The target is an AP2-like integrase N-terminal domain-containing protein from Bacillus, possibly a single domain of it. The site is a stretch of strand and nearby loops, rich in lysine and arginine, and the binder was a nanobody, numbered here sequentially along its chain. All structures and outcomes were computed, and none was measured.

Target sequence: MKKRTKYDDVYIDDNGVIFYQIECQSEGKRIRKKCKVGSDGKPFLSAFEAHKEVTRLKRELNQRRSNDHL

Starting nanobody: QVQLQESGGGLVQAGGSLRLSCAASGSISSISAEDWDRQAPGKQRELVATINSKGTTEYADSVKGRFTISRDNAKNTVYLQMNSLKPEDTAVYYCNAEVEQSRYEYISYWGQGTQVTVSS

Here is the predicted structure of the unmutated complex.
């Protein structure tokens, strides 16, 4: 069971582990990615750290989509 | 990759029952949990029921006592038995499978959905 934080897409599990979930397209299918670590491979120390990672990932995904058609 | 196929939806009178099925195929060995979600027109998608690999289940409050999730491991199929249906249960129902990619990373897939319509 997961608990919501004040940040969209950022949650805490029953063990107190902070994770993010984002929805994106992969090979034409909608998927959800869930991850317990940042890009550095380390657990998040706060929900804010996870929120920053989600924001960065969403920006990268949007940039790739924009570049496909130019 | 995991493919999910829902079936069993349809039109039913209030008070009636339906059983939804979700057959999984592809790279299914690392599925850690399976869910039924639903989305009614103009509303956000909501979790209805979940079952993990240990068989532990959890339900949305709105369906407790009326819906039962179960899994047949031999058929790689998850079921949602829906009893005492209400017009409020009208929605597209989606099966979701969460697949462990590594110790820290999971990817979930949805099926295409099956329509359930409950008339009064």
């Amino acid at each position: 069971m997961k608990k919501r934080t004040k940040y969209d897409d950022v949650y805490i599990d029953d063990n107190g582990v902070i994770f993010y979930q984002i929805e994106c397209q992969s090979e034409g299918k909608r998927i959800r990615k869930k991850c317990k670590v940042g890009s550095d491979g380390k657990p998040f120390l706060s929900a804010f750290e996870a929120h920053k990672e989600v924001t960065r990932l969403k920006r990268e995904l949007n940039q790739r989509r924009s570049n496909d058609h130019l | 990759q995991v493919q999910l196929q829902e079936s069993g939806g349809g039109l039913v009178q209030a008070g009636g029952s339906l059983r939804l099925s979700c057959a999984a195929s592809g790279s299914i060995s690392s599925i850690s949990a399976e869910d039924w979600d639903r989305q009614a027109p103009g509303k956000q998608r909501e979790l209805v029921a979940t079952i993990n690999s240990k068989g532990t289940t959890e339900y949305a409050d709105s369906v407790k006592g009326r819906f039962t999730i179960s899994r047949d491991n031999a058929k790689n199929t998850v079921y949602l038995q829906m009893n005492s249906l209400k017009p409020e249960d009208t929605a597209v129902y989606y099966c979701n499978a969460e697949v462990e990619q590594s110790r820290y990373e999971y990817i979930s897939y949805w099926g295409q959905g099956t329509q359930v319509t409950v008339s009064s």

## Trial 1: Y104F

In the binder's CDR3, Tyr104 made a backbone hydrogen bond with target Lys36 and rested against Lys36 and Val37. With Y104F, the predicted hold on the target was essentially unchanged. Phenylalanine kept these contacts, suggesting that the hydroxyl added little. The starting design remained the current lead.

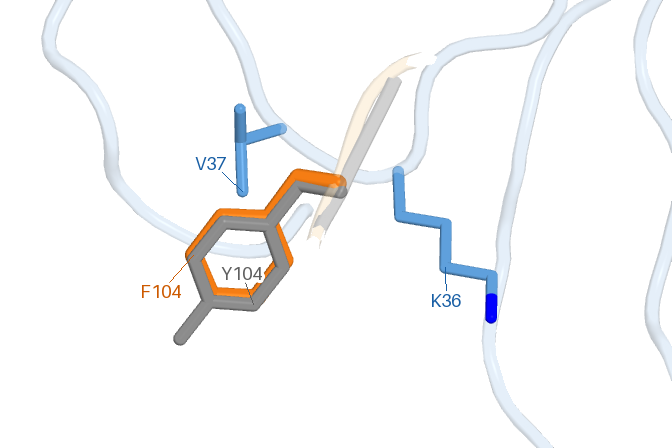
Y104F beside target Lys36 and Val37, with the old side chain gray, the new one orange and target residues blue. Here and below, any dashes link polar atoms that lie close in one sampled model; the text counts only contacts that most of the models share.

## Trial 2: S108E

Ser108 of CDR3 paired backbones with target Arg32, made a further hydrogen bond to it and lay against it. The S108E variant was predicted to bind far more loosely than the current lead and was dropped. It could not be placed reliably on the target. Despite a charge complementary to arginine, glutamate may have been too bulky here.

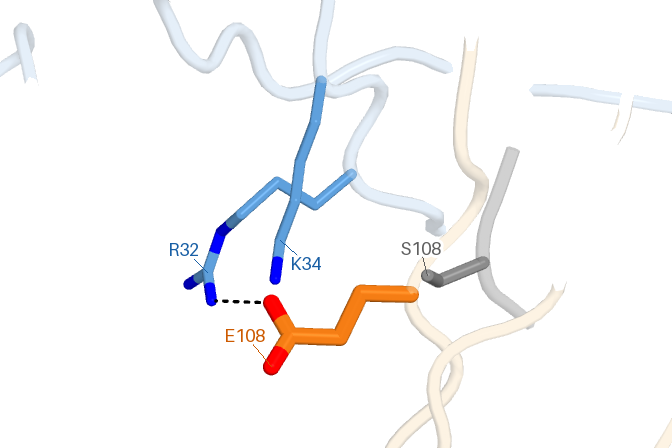
S108E with target Arg32 and Lys34.

## Trial 3: S108G

S108G removed the serine side chain that touched target Arg32. The predicted effect on binding was favorable, and the variant became the current lead. Gly108 kept only the backbone bond, while binder Glu58 gained a hydrogen bond to the target's Met1 backbone and binder Trp110 gained one to target Glu23. Removing bulk may have let the chains settle together.

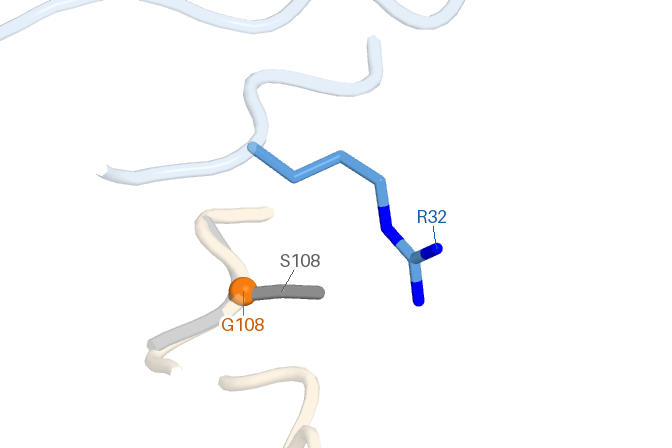
S108G with target Arg32.

## Trial 4: E105Q

Glu105 of CDR3 formed a salt bridge with target Lys33 and touched Cys35. With E105Q in place, the binder was modelled as an equally tight partner, and the replacement was not kept. Glutamine retained only the Cys35 contact. The lost bridge may have been dispensable, or offset by a new one between binder Asp37 and target Arg32.

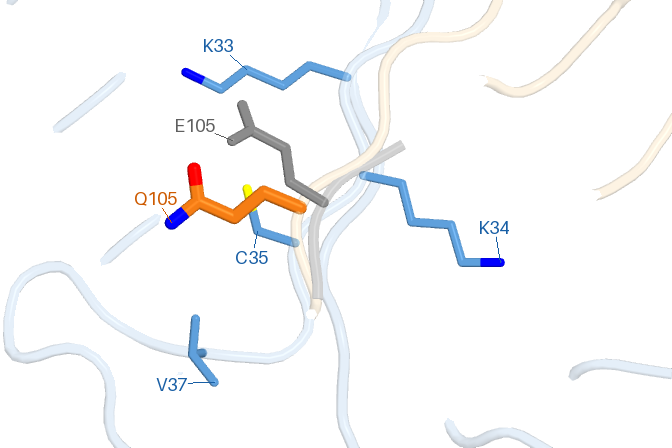
E105Q among target Lys33, Lys34, Cys35 and Val37.

## Trial 5: D35E

D35E lengthened Asp35 of CDR1, which formed a salt bridge with target Arg32. The target was predicted to be held more tightly, and this variant became the current lead. Glu35 made the same bridge, so the contacts alone did not explain the gain. The extra methylene may have improved the geometry of the pair.

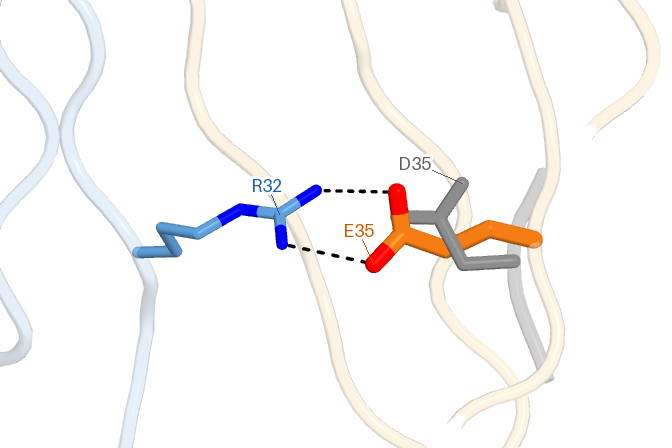
D35E with target Arg32.

## Trial 6: I107Q

Ile107 of CDR3 lay against target Ile31 and Lys33. Benchmarked against the current lead, I107Q ranked lower for predicted binding and was set aside. Glutamine touched Ile31 but no longer Lys33. A polar amide probably suited the nonpolar surface of isoleucine and the lysine stem less well.

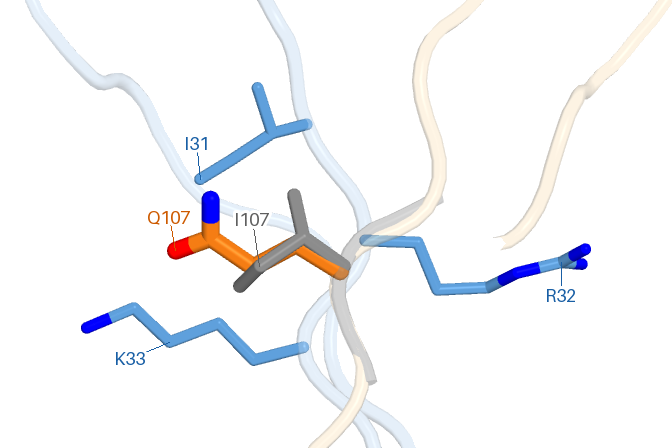
I107Q with target Ile31, Arg32 and Lys33.

## Trial 7: E35Q

E35Q neutralized binder Glu35, the salt-bridge partner of target Arg32. The modelled grip on the target loosened, and glutamate stayed. Gln35 only grazed Arg32. Since the two side chains are similar in size, the charge appeared to be what mattered.

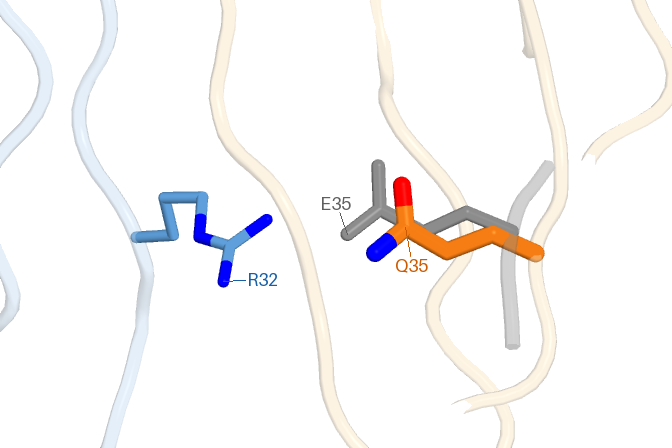
E35Q with target Arg32.

## Trial 8: E58Q

Glu58 of CDR2 touched target Met1, hydrogen-bonded to its backbone and sat near the like-charged target Asp14. The E58Q variant was predicted to bind about as tightly as the current lead and was not adopted. Glutamine preserved the Met1 contacts and hydrogen-bonded to Asp14, so the apparent repulsion had probably cost little.

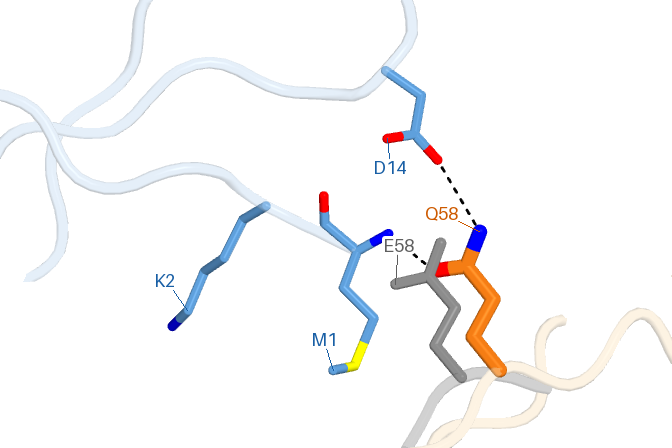
E58Q with target Met1, Lys2 and Asp14.

## Trial 9: E58D

E58D shortened the same binder residue beside target Met1 and Asp14. The computed effect on binding was neutral, and Glu58 stayed. Aspartate kept the Met1 contacts and remained near Asp14. The position seemed tolerant of modest changes in length as well as charge.

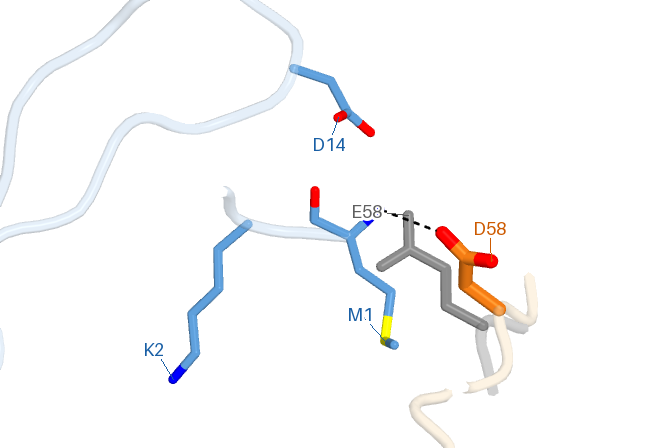
E58D with target Met1, Lys2 and Asp14.

## Trial 10: E98K

E98K reversed the charge of Glu98 in CDR3, which formed a salt bridge with target Lys34. The replacement made the binder a far looser partner in the prediction and was discarded. No dependable binding arrangement emerged. Lysine presumably traded an attraction for repulsion from the basic surface.

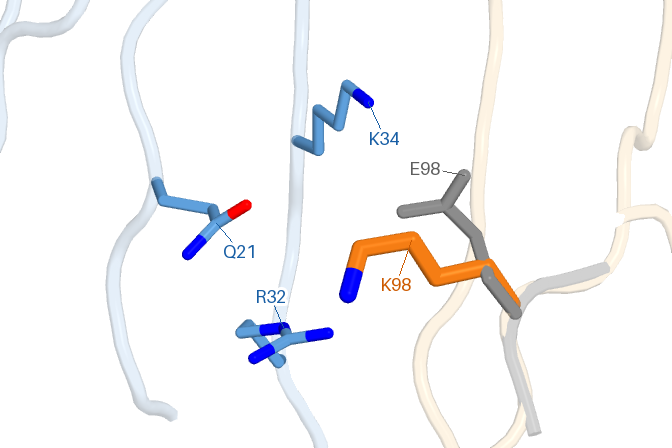
E98K laid onto the earlier design's pose, with target Gln21, Arg32 and Lys34.

## Trial 11: Y104F

Y104F was tried again, now in a binder carrying S108G + D35E, where Tyr104 still paired with target Lys36 and touched Lys36 and Val37. The target was predicted to be held about equally tightly, and tyrosine stayed. Phenylalanine reproduced the contacts, again suggesting that the hydroxyl was unimportant.

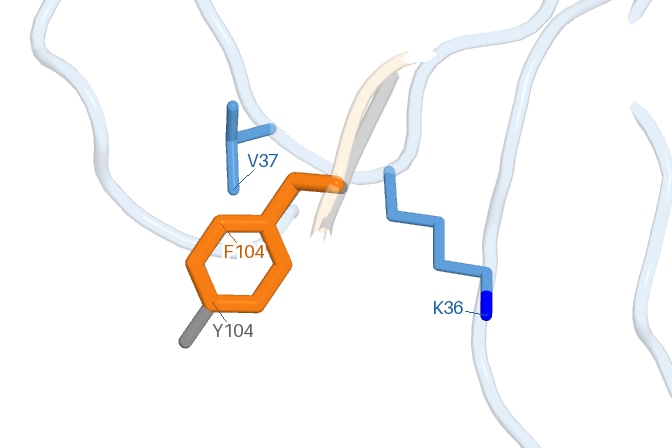
Y104F with target Lys36 and Val37.

## Trial 12: E35R

E35R put a positive charge where binder Glu35 bridged to target Arg32. This variant ranked far below the current lead for predicted binding and was rejected. Its position on the target was uncertain. Repulsion between the arginines was the likely cause, consistent with the milder loss on neutralizing this position.

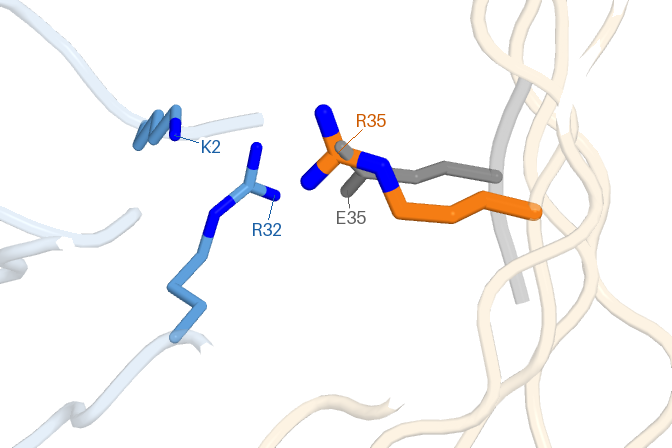
E35R with target Lys2 and Arg32.

## Trial 13: Y106K

Tyr106 of CDR3 paired backbones with target Lys34, lay against Lys34 and Lys36, and hydrogen-bonded to Lys36. With Y106K, the computed hold was about the same, and the replacement was not carried forward.

Lysine kept only the backbone bond. Binder Glu98 and Glu105 gained packing against target Lys34 and Lys33, respectively, while binder Glu58 moved away from target Met1 and Asp14. The backbone pairing may have mattered more than the ring, or the shifts may have compensated for its loss.

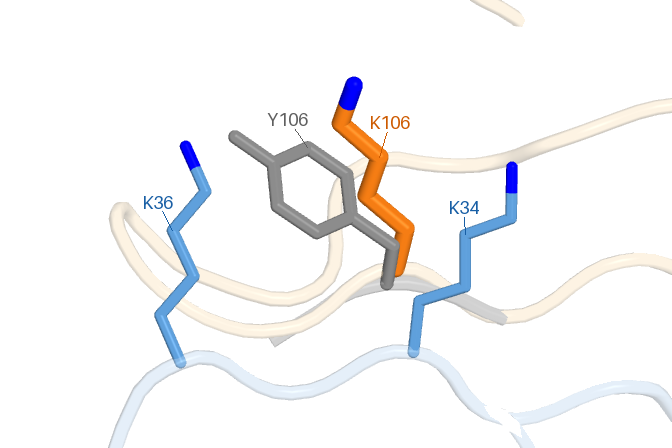
Y106K with target Lys34 and Lys36.

## Trial 14: E98D

E98D shortened binder Glu98, the partner of target Lys34, while preserving its charge. The resulting binder was predicted to be far looser than the current lead, so glutamate stayed. Asp98 bridged to target Arg32 instead, and binder Tyr106 lost its packing against target Lys36. Together with E98K, this suggested that pairing with Lys34 required both negative charge and sufficient reach.

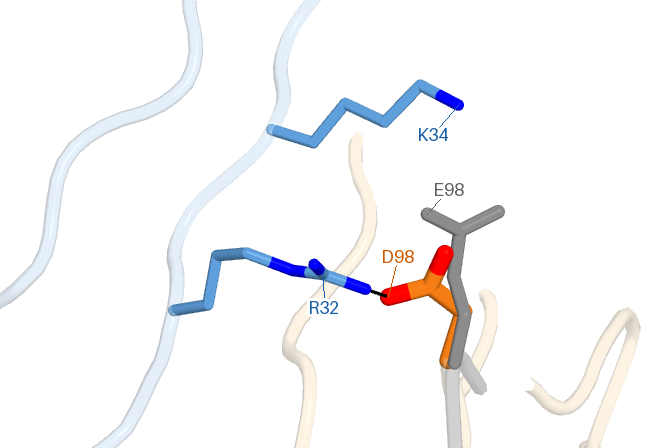
E98D with target Arg32 and Lys34.

## Trial 15: I107L

I107L moved the branch point of binder Ile107, which rested on target Ile31 and Lys33. The predicted effect was neutral, and isoleucine was retained. Leucine kept both contacts, and binder Glu105 gained packing against Lys33. Set beside I107Q, this suggested that nonpolar character mattered more than exact shape.

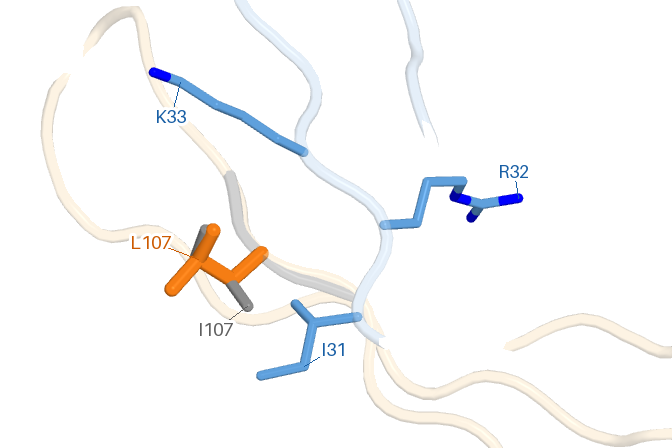
I107L with target Ile31, Arg32 and Lys33.

## Trial 16: Y104G

Y104G removed the binder ring that lay against target Lys36 and Val37. The variant was modelled as a tighter partner and became the current lead.

Gly104 kept only the backbone bond to Lys36. Binder Trp110 gained packing against target Arg32, while binder Asn96 lost its hydrogen bond to Arg32 and binder Tyr109 lost contact with target Ile31. These changes did not clearly explain the gain. Glycine may have let the loop adopt a backbone shape that neither aromatic residue allowed.

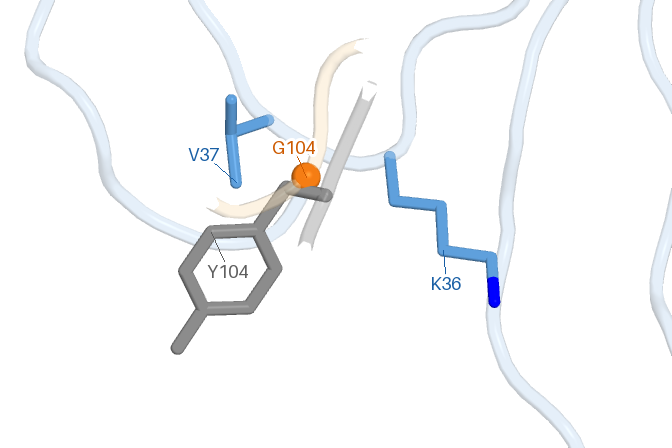
Y104G with target Lys36 and Val37.

## The resulting design

The best design carried D35E + Y104G + S108G. It was predicted to bind far better than the starting nanobody, with a confidently modelled interface.

Final sequence: QVQLQESGGGLVQAGGSLRLSCAASGSISSISAEEWDRQAPGKQRELVATINSKGTTEYADSVKGRFTISRDNAKNTVYLQMNSLKPEDTAVYYCNAEVEQSRGEYIGYWGQGTQVTVSS

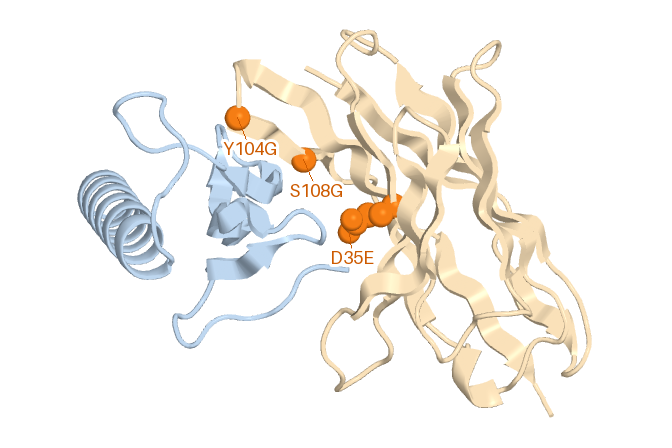
The final complex, with the target pale blue, the binder pale orange and side chains that differ from the start as orange spheres.

## What the target wants from a binder

The predictions favored a CDR3 running alongside the target, with binder positions 104, 106 and 108 pairing backbones with target Lys36, Lys34 and Arg32. Large side chains were not required there: glycine was preferred at 104 and 108, and 106 tolerated lysine.

They also favored glutamate at binder positions 35 and 98, reaching target Arg32 and Lys34, and isoleucine or leucine at 107 against target Ile31 and Lys33. Binder Trp110 contacted target Glu23, Arg30, Ile31 and Arg32, but was never varied, so its contribution remained untested. The charges at binder positions 58 and 105 appeared dispensable.

The predictions argued most strongly against a positive charge at binder position 35 or 98, the shorter aspartate at 98, and glutamate at 108. Glutamine at 35 or 107 carried a smaller predicted penalty. On this basic surface, added or retained negative charge was favored only where the side chain fitted and reached its partner.